Q: A phenylalanine on one of the target's helices lies at the binding site, near a strand. What is the protein, and what binds there?

A: The target is ribosomal protein L35AE/L33A from Mucilaginibacter sp. E4BP6, possibly just one domain, and the candidate binder is a nanobody. All structures and effects on binding here are computed, with nothing measured.

Q: Take these sequences, numbered sequentially rather than by an antibody scheme.

Target: MTVSLIISIPDKMLVYYTVNCFGNKRETKIYLPTAIISYEYRQVRKYIKGMRLKIYGRNGDSVTLREDMDGYRQGELDQIVAFIAELKP

Starting nanobody: QVQLVESGGGLVQAGGSLRLSCAASRSLFSNLIVGWYRQAPGKQRELVADITSGGTTNYADSVKGRFTIARDNAKNTAYLQMNSLKPEDTAVYYCNAALSYRVRLDLWGQGTQVTVSS

Co-folded model of the target and the binder:
């Protein structure tokens, strides 16, 4: 499975692409100015722990970006959070 | 809004120099990877140079030793110094930014034309 994350500045959208092993593409779009953000440290198990960024769209779609399971560094997540905050009213 | 504005393009004779500027409208610039890309007629857009937030630079083989990328975070601006220009450097040059190599921004400038006459 291939994952691609793009933040569209003109549209103020986070676009999350996945391509499964059959070549099927999935696209999740979240309008960032009205998104609900949860950004916190979680320890699920002794060795499964780290920052978790959850972004919820008003339409019910969501994206979860995890330091421990998805390979995002905390610095990357911090930057995404800060960038989203600048897009809010 | 975050915007990127390129400037510094123009017509120059082979062997000459130009300095391109990419100015950003927001203070988040210091956290971004900034890159210069170019597209000649009939060709795909190609990376010319990029510079990380920490100052690490990367260059296309075709421009190494001739081009230098730099950034001034206080001015939210990146620069591409282009020396020893060749006709093959003729292209529209675009600035782009990213949060990381994996987290891209769909954030491009309008482009600036560089024309190198023989």
């Amino acid at each position: 499975m291939t994952v691609s994350l793009i933040i569209s500045i003109p549209d103020k959208m986070l676009v999350y692409y996945t391509v499964n092993c059959f070549g099927n593409k999935r696209e999740t779009k979240i309008y960032l100015p009205t998104a609900i953000i949860s950004y916190e440290y979680r320890q699920v198990r002794k060795y499964i722990k780290g920052m978790r960024l959850k972004i919820y769209g008003r339409n019910g779609d969501s994206v979860t970006l995890r330091e421990d399971m998805d390979g995002y560094r905390q610095g990357e997540l911090d930057q995404i959070v800060a960038f989203i905050a600048e897009l809010k009213p | 809004q975050v915007q990127l504005v390129e400037s510094g393009g123009g017509l120059v004779q082979a062997g000459g120099s130009l300095r391109l500027s990419c100015a950003a409208s927001r203070s988040l610039f210091s956290n971004l990877i900034v890159g210069w890309y170019r597209q000649a007629p009939g060709k795909q857009r190609e990376l010319v140079a990029d510079i990380t937030s920490g100052g690490t630079t990367n260059y296309a083989d075709s421009v190494k030793g001739r081009f230098t990328i730099a950034r001034d975070n206080a001015k939210n601006t990146a620069y591409l110094q282009m020396n020893s220009l060749k006709p093959e450097d003729t292209a529209v040059y675009y600035c782009n930014a990213a949060l990381s190599y994996r987290v891209r921004l769909d954030l491009w400038g309008q482009g600036t034309q560089v024309t190198v006459s023989s």

What does Leu99Ile do in the nanobody's CDR3 loop, where leucine rests on the target's Ile80?

A: It scores above the start and becomes the current lead. Ile99 reaches the target's Glu76, Gln79 and Phe83 as well as Ile80, so branching nearer the backbone probably suits this helix face. Elsewhere, the binder's Leu32 meets Phe83, and its Arg102 and Asp106 gain hydrogen bonds to the target's strand.

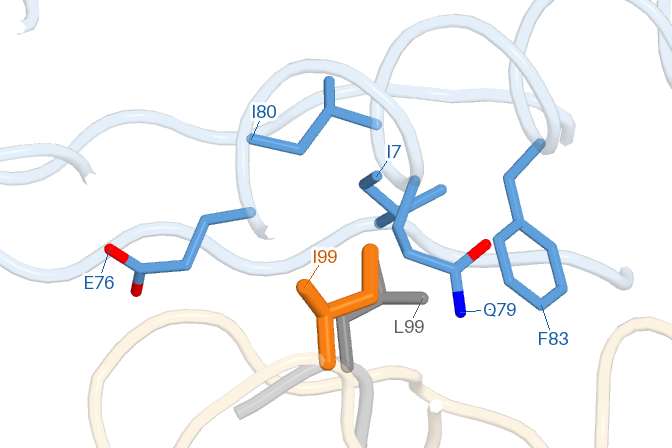
Leu99Ile beside Glu76, Gln79, Ile80 and Phe83, with the old side chain gray, the new one orange and target residues blue. These views use one predicted model apiece and draw its polar contacts as dashes; some don't hold up in repeat predictions, and the text doesn't count them.

Q: And Arg26Gly/Leu28Tyr/Ile99Val/Leu107Gln? Besides Ile99's helix contacts, Arg26 forms a salt bridge with the target's Glu86, Leu28 touches Ala82 and Phe83, and Leu107 touches Ile9.

A: This mutant scores below the current lead. Tyr28 adds Glu86 and Gln107 keeps Ile9, but the salt bridge disappears, Val99 misses Glu76, and Asp106 loses its hydrogen bond to the target's Ser8. Any of these losses could contribute.

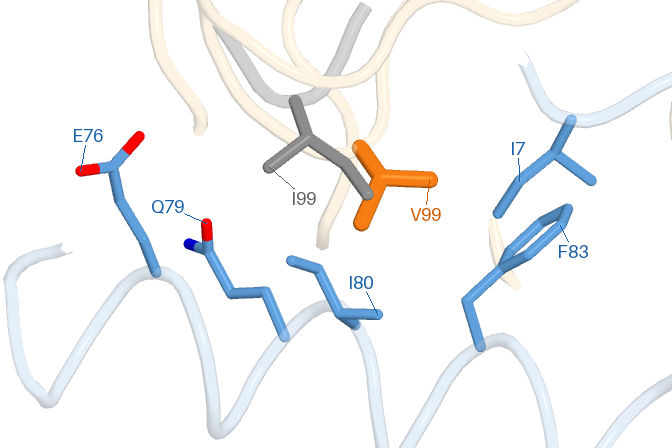
Ile99Val near the target's Glu76, Gln79, Ile80 and Phe83.

Q: What about Leu28Pro/Ile99Leu, where both old residues touch the target's Phe83?

A: It scores far below the current lead. Pro28 makes no lasting contact, Leu99 misses Glu76, and the binder's Leu32 and Leu107 leave Phe83 and Ile9. Undoing the earlier gain probably costs something, and proline may reshape the CDR1 loop.

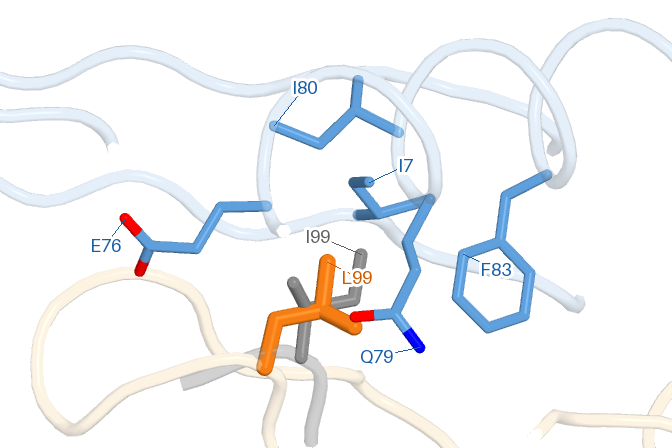
Ile99Leu with the target's helix residues Glu76, Gln79, Ile80 and Phe83.

Q: Ile99Val/Val103Glu alters the same helix contact and a valine lying against the target's Leu5, Tyr72 and Ile80. How does it fare?

A: Far below the current lead, with no reliable placement on the target. A charge among greasy side chains, close to acidic Glu76, is a plausible cause, though Val99 may share the blame.

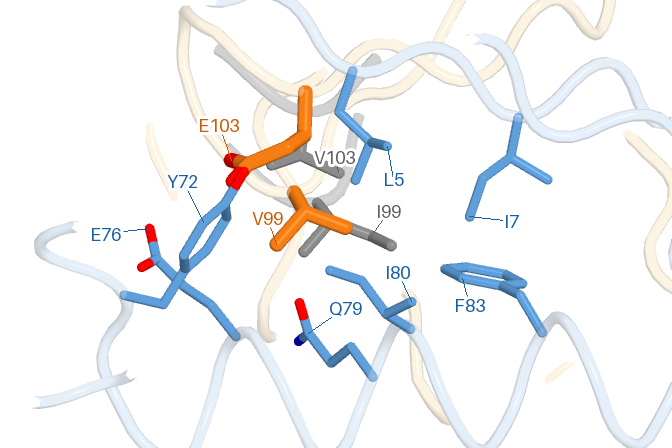
Ile99Val/Val103Glu among the target's Leu5, Tyr72, Glu76, Ile80 and Phe83.

Q: Arg102 touches the target's Tyr72, hydrogen-bonds to the Leu5 and Gly71 backbones and pairs with Glu76. Asp106 bonds to Ile7 and Ser8, near Asp11. What does Arg102Glu/Asp106Glu give?

A: A mutant that scores below the current lead. Glu102 keeps only the Leu5 bond and faces Glu76 with like charge. Glu106 adds a backbone bond to Ile9 but loses the bond to Ser8. Trading attraction for repulsion probably hurts, though the changes are not separated.

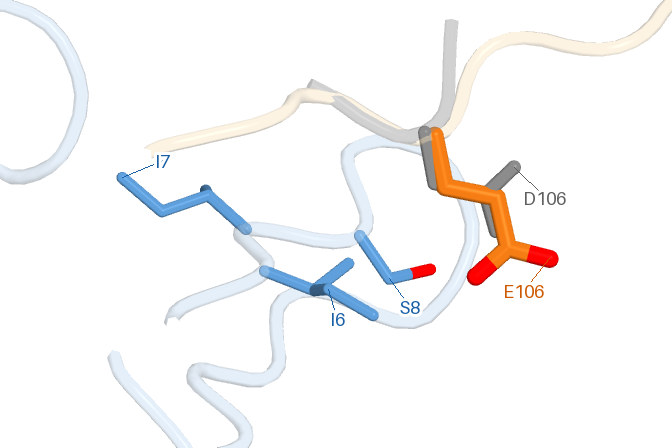
Asp106Glu beside the target's Ile6, Ile7 and Ser8.

Q: Leu32 leans on the target's Phe83. How about Leu32Phe?

A: That scores below the current lead. Phe32 still meets Phe83, but Ile99 loses Glu76 and Phe83, and the Asp106 bond to Ser8 goes. The larger ring seems to crowd its neighbor off the helix.

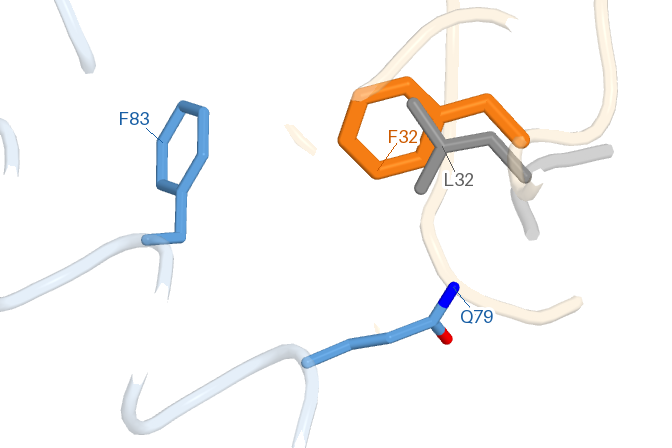
Leu32Phe next to the target's Gln79 and Phe83.

Q: And Ser27Trp, where serine has no consistent target contact?

A: It scores level with the current lead and is not kept. Trp27 reaches Phe83 while the binder's Leu28 leaves it, so one contact apparently replaces another.

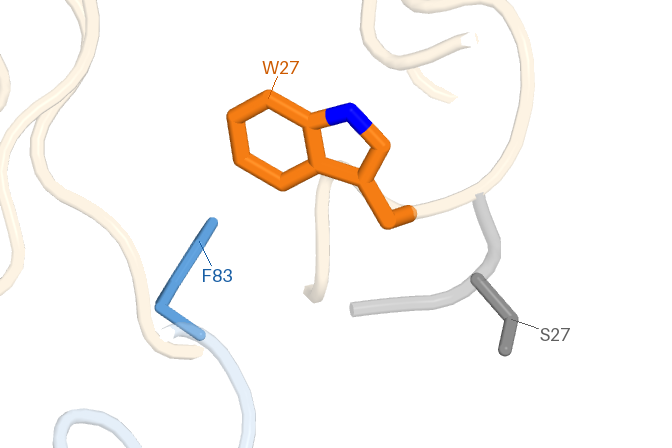
Ser27Trp and the target's Phe83.

Q: Leu105 sits against the target's Ile7 and Phe83, and Leu107 against Ile9. What happens with Leu105Phe/Leu107Pro?

A: The mutant scores far below the current lead, and its binding position is uncertain. Phenylalanine may be too bulky between strand and helix, and proline may distort the end of the paired stretch.

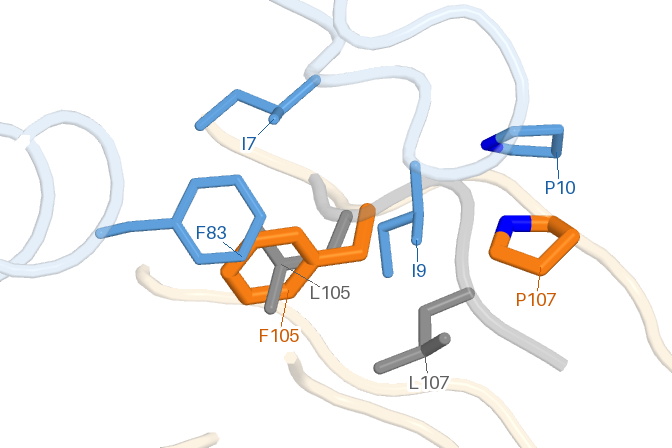
Leu105Phe/Leu107Pro near the target's Ile7, Ile9, Pro10 and Phe83.

Q: What of Leu28Phe/Ser30Gly/Ile99Leu/Asp106Ser? Leu28 and Ile99 touch the target's helix, Asp106 holds its strand, and Ser30 makes no regular contact.

A: It lands far below the current lead, without a dependable model of the complex. It gives up the favored Ile99 and alters the Ser8 partner, but the cause cannot be pinned to one change.

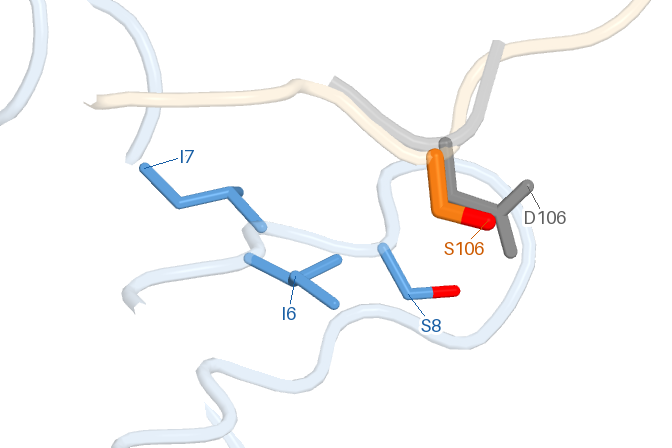
Asp106Ser alongside the target's Ile6, Ile7 and Ser8.

Q: Consider Ser27Trp/Leu28Met/Asn31Pro/Val103Thr. Ser27 is free, Leu28 touches the target's Ala82 and Phe83, Asn31 grazes Gln79, and Val103 meets Leu5, Tyr72 and Ile80.

A: This scores above the current lead and replaces it, carrying all four changes forward. Trp27 takes Phe83 as Met28 lets go, and Pro31 settles on Gln79. Thr103 keeps Leu5 and Ile80, loses Tyr72 and hydrogen-bonds to Glu76. Asp106 gains a backbone bond to Ile9. Trp27 alone made little difference, so the gain presumably needs other changes, perhaps proline stiffening CDR1.

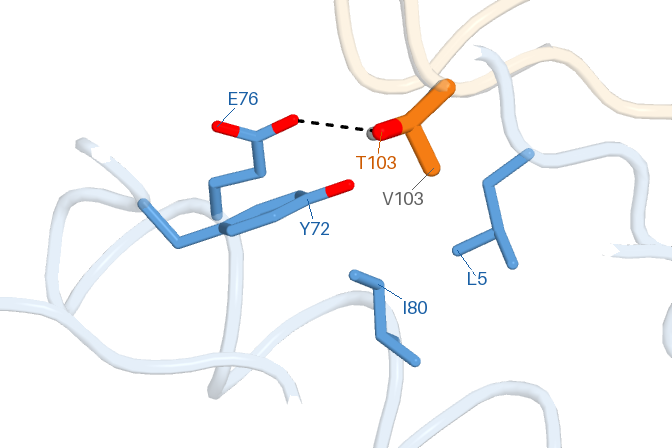
Val103Thr among the target's Leu5, Tyr72, Glu76 and Ile80.

Q: Thr103Val/Leu105Ile removes that hydroxyl bonded to Glu76 and changes the leucine on Ile7 and Phe83. Where does it land?

A: Above the current lead, so both changes stay. Val103 keeps Leu5 and Ile80, while Ile105 touches Ile9 and Phe83. The threonine's hydrogen bond is evidently dispensable. Better nonpolar packing or isoleucine's preference for strands could explain the gain.

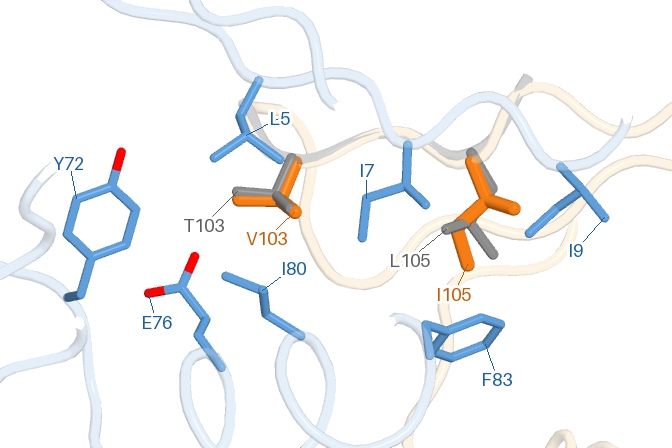
Thr103Val/Leu105Ile with the target's Leu5, Ile7, Ile9, Ile80 and Phe83.

Q: And Pro31Ile/Ile99Val/Arg104Met/Asp106Lys? Pro31 and Ile99 touch the target's helix, while Arg104 pairs its backbone with Leu5 and Ile7, and Asp106 with Ile7 and Ile9.

A: It scores far below the current lead and finds no convincing fit. Backbone bonds can survive side-chain swaps in principle, so lost helix packing or a lost Ser8 bond may matter, but that is conjecture.

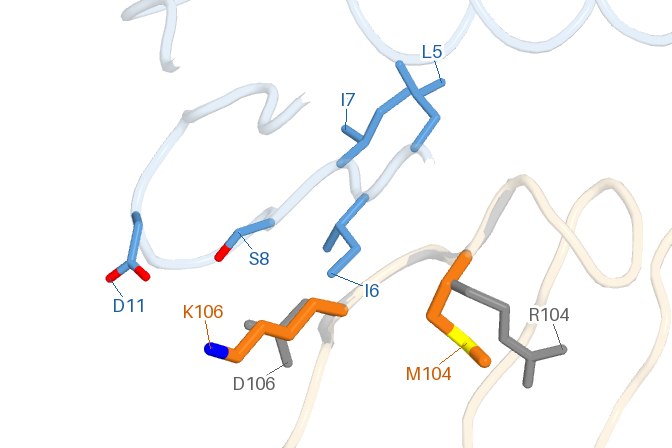
Arg104Met/Asp106Lys along the target's Leu5, Ile6, Ile7, Ser8 and Asp11.

Q: In Ile33Pro/Ile99Leu/Ile105Leu/Asp106Gly, Ile33 has no stable target contact, Ile99 and Ile105 share Phe83, and Asp106 binds the strand. What results?

A: The mutant falls far below the current lead, its docking unresolved. Two isoleucines from improved designs are gone, proline may disturb the nanobody's fold, and glycine may loosen the pairing.

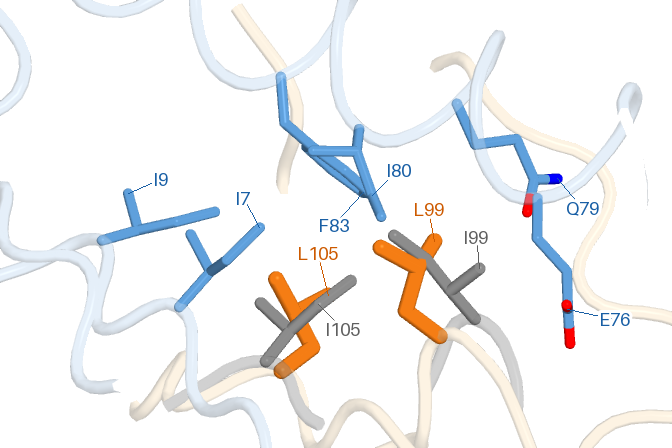
Ile99Leu/Ile105Leu near the target's Ile7, Ile9, Ile80 and Phe83.

Q: What about Ser100Gly/Arg104Met/Ile105Arg/Leu107Asn? Ser100 hydrogen-bonds to the target's Glu76, Arg104 pairs with the strand, and Ile105 and Leu107 cover Ile9.

A: It scores far below the current lead, and no trustworthy arrangement emerges. Charged and polar groups probably suit the greasy surface of Ile9 and Phe83 poorly, though the other changes may contribute.

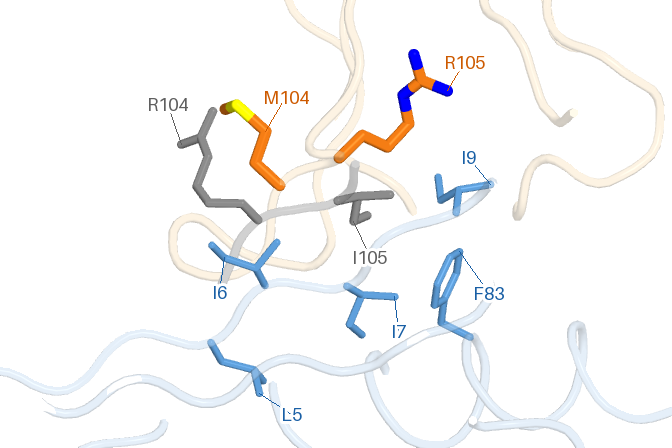
Arg104Met/Ile105Arg beside the target's Leu5, Ile7, Ile9 and Phe83.

Q: Ser100Leu/Asp106Leu replaces the residues bonded to the target's Glu76 and Ser8. How does that compare?

A: It comes in far below the current lead, with no clear binding mode. Leucine's side chain cannot hydrogen-bond, and its bulk might also interfere.

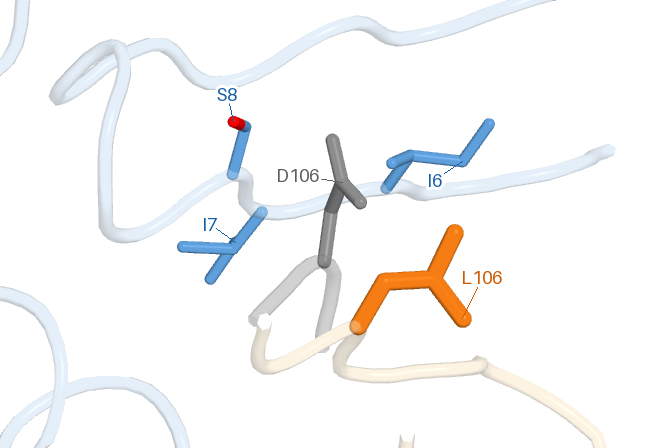
Asp106Leu by the target's Ile6, Ile7 and Ser8.

Q: And Ser100Gly/Asp106Gly, at those same partners of Glu76 and Ser8?

A: It too scores far below the current lead and cannot be placed with confidence. Since both leucines and glycines fare badly, bulk alone is an unlikely explanation. At least one of these polar side chains probably matters.

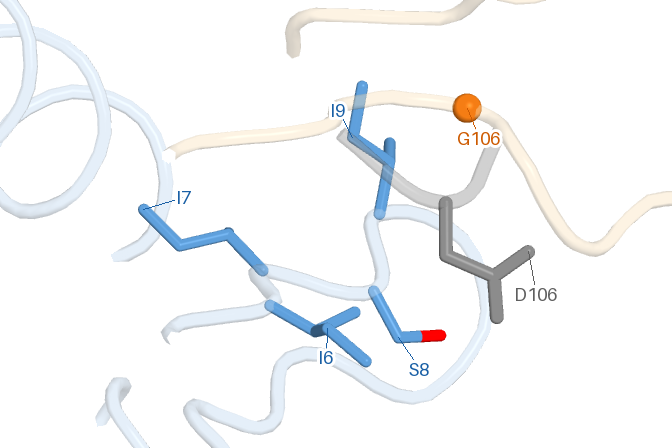
Asp106Gly against the target's Ile6, Ile7, Ser8 and Ile9.

Q: Which design is best overall?

A: The one carrying Ser27Trp/Leu28Met/Asn31Pro/Leu99Ile/Leu105Ile. It scores far above the start, though its predicted interface is only moderately confident.

Final nanobody: QVQLVESGGGLVQAGGSLRLSCAASRWMFSPLIVGWYRQAPGKQRELVADITSGGTTNYADSVKGRFTIARDNAKNTAYLQMNSLKPEDTAVYYCNAAISYRVRIDLWGQGTQVTVSS

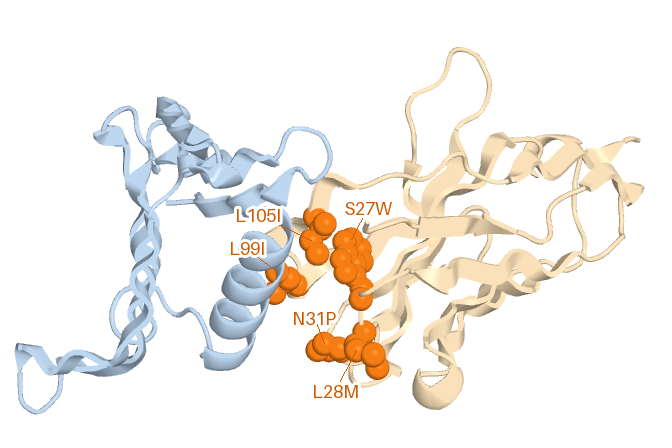
The final complex, with the target pale blue, the binder pale orange and side chains that differ from the start as orange spheres.

Q: What does this target want from a binder?

A: The predictions favor a CDR3 whose backbone, at positions 102, 104 and 106, pairs with the target's Leu5, Ile7 and Ile9. Branched nonpolar side chains cover the adjoining surface: Ile99 on the helix, Val103 on Leu5 and Ile80, and Ile105 and Leu107 on Ile9. In CDR1, Trp27 and Leu32 meet the target's Phe83, and Pro31 rests on Gln79.

Around this patch, the best design keeps polar partners: Ser100 and Arg102 for Glu76, Asp106 for Ser8, and Arg26 for Glu86.

The predictions disfavor phenylalanine at 32 and, less directly, leucine at 99. Mutants with acids at 102 or 103, a ring or charge at 105, or both Ser100 and Asp106 replaced also score lower, though those changes never appear alone.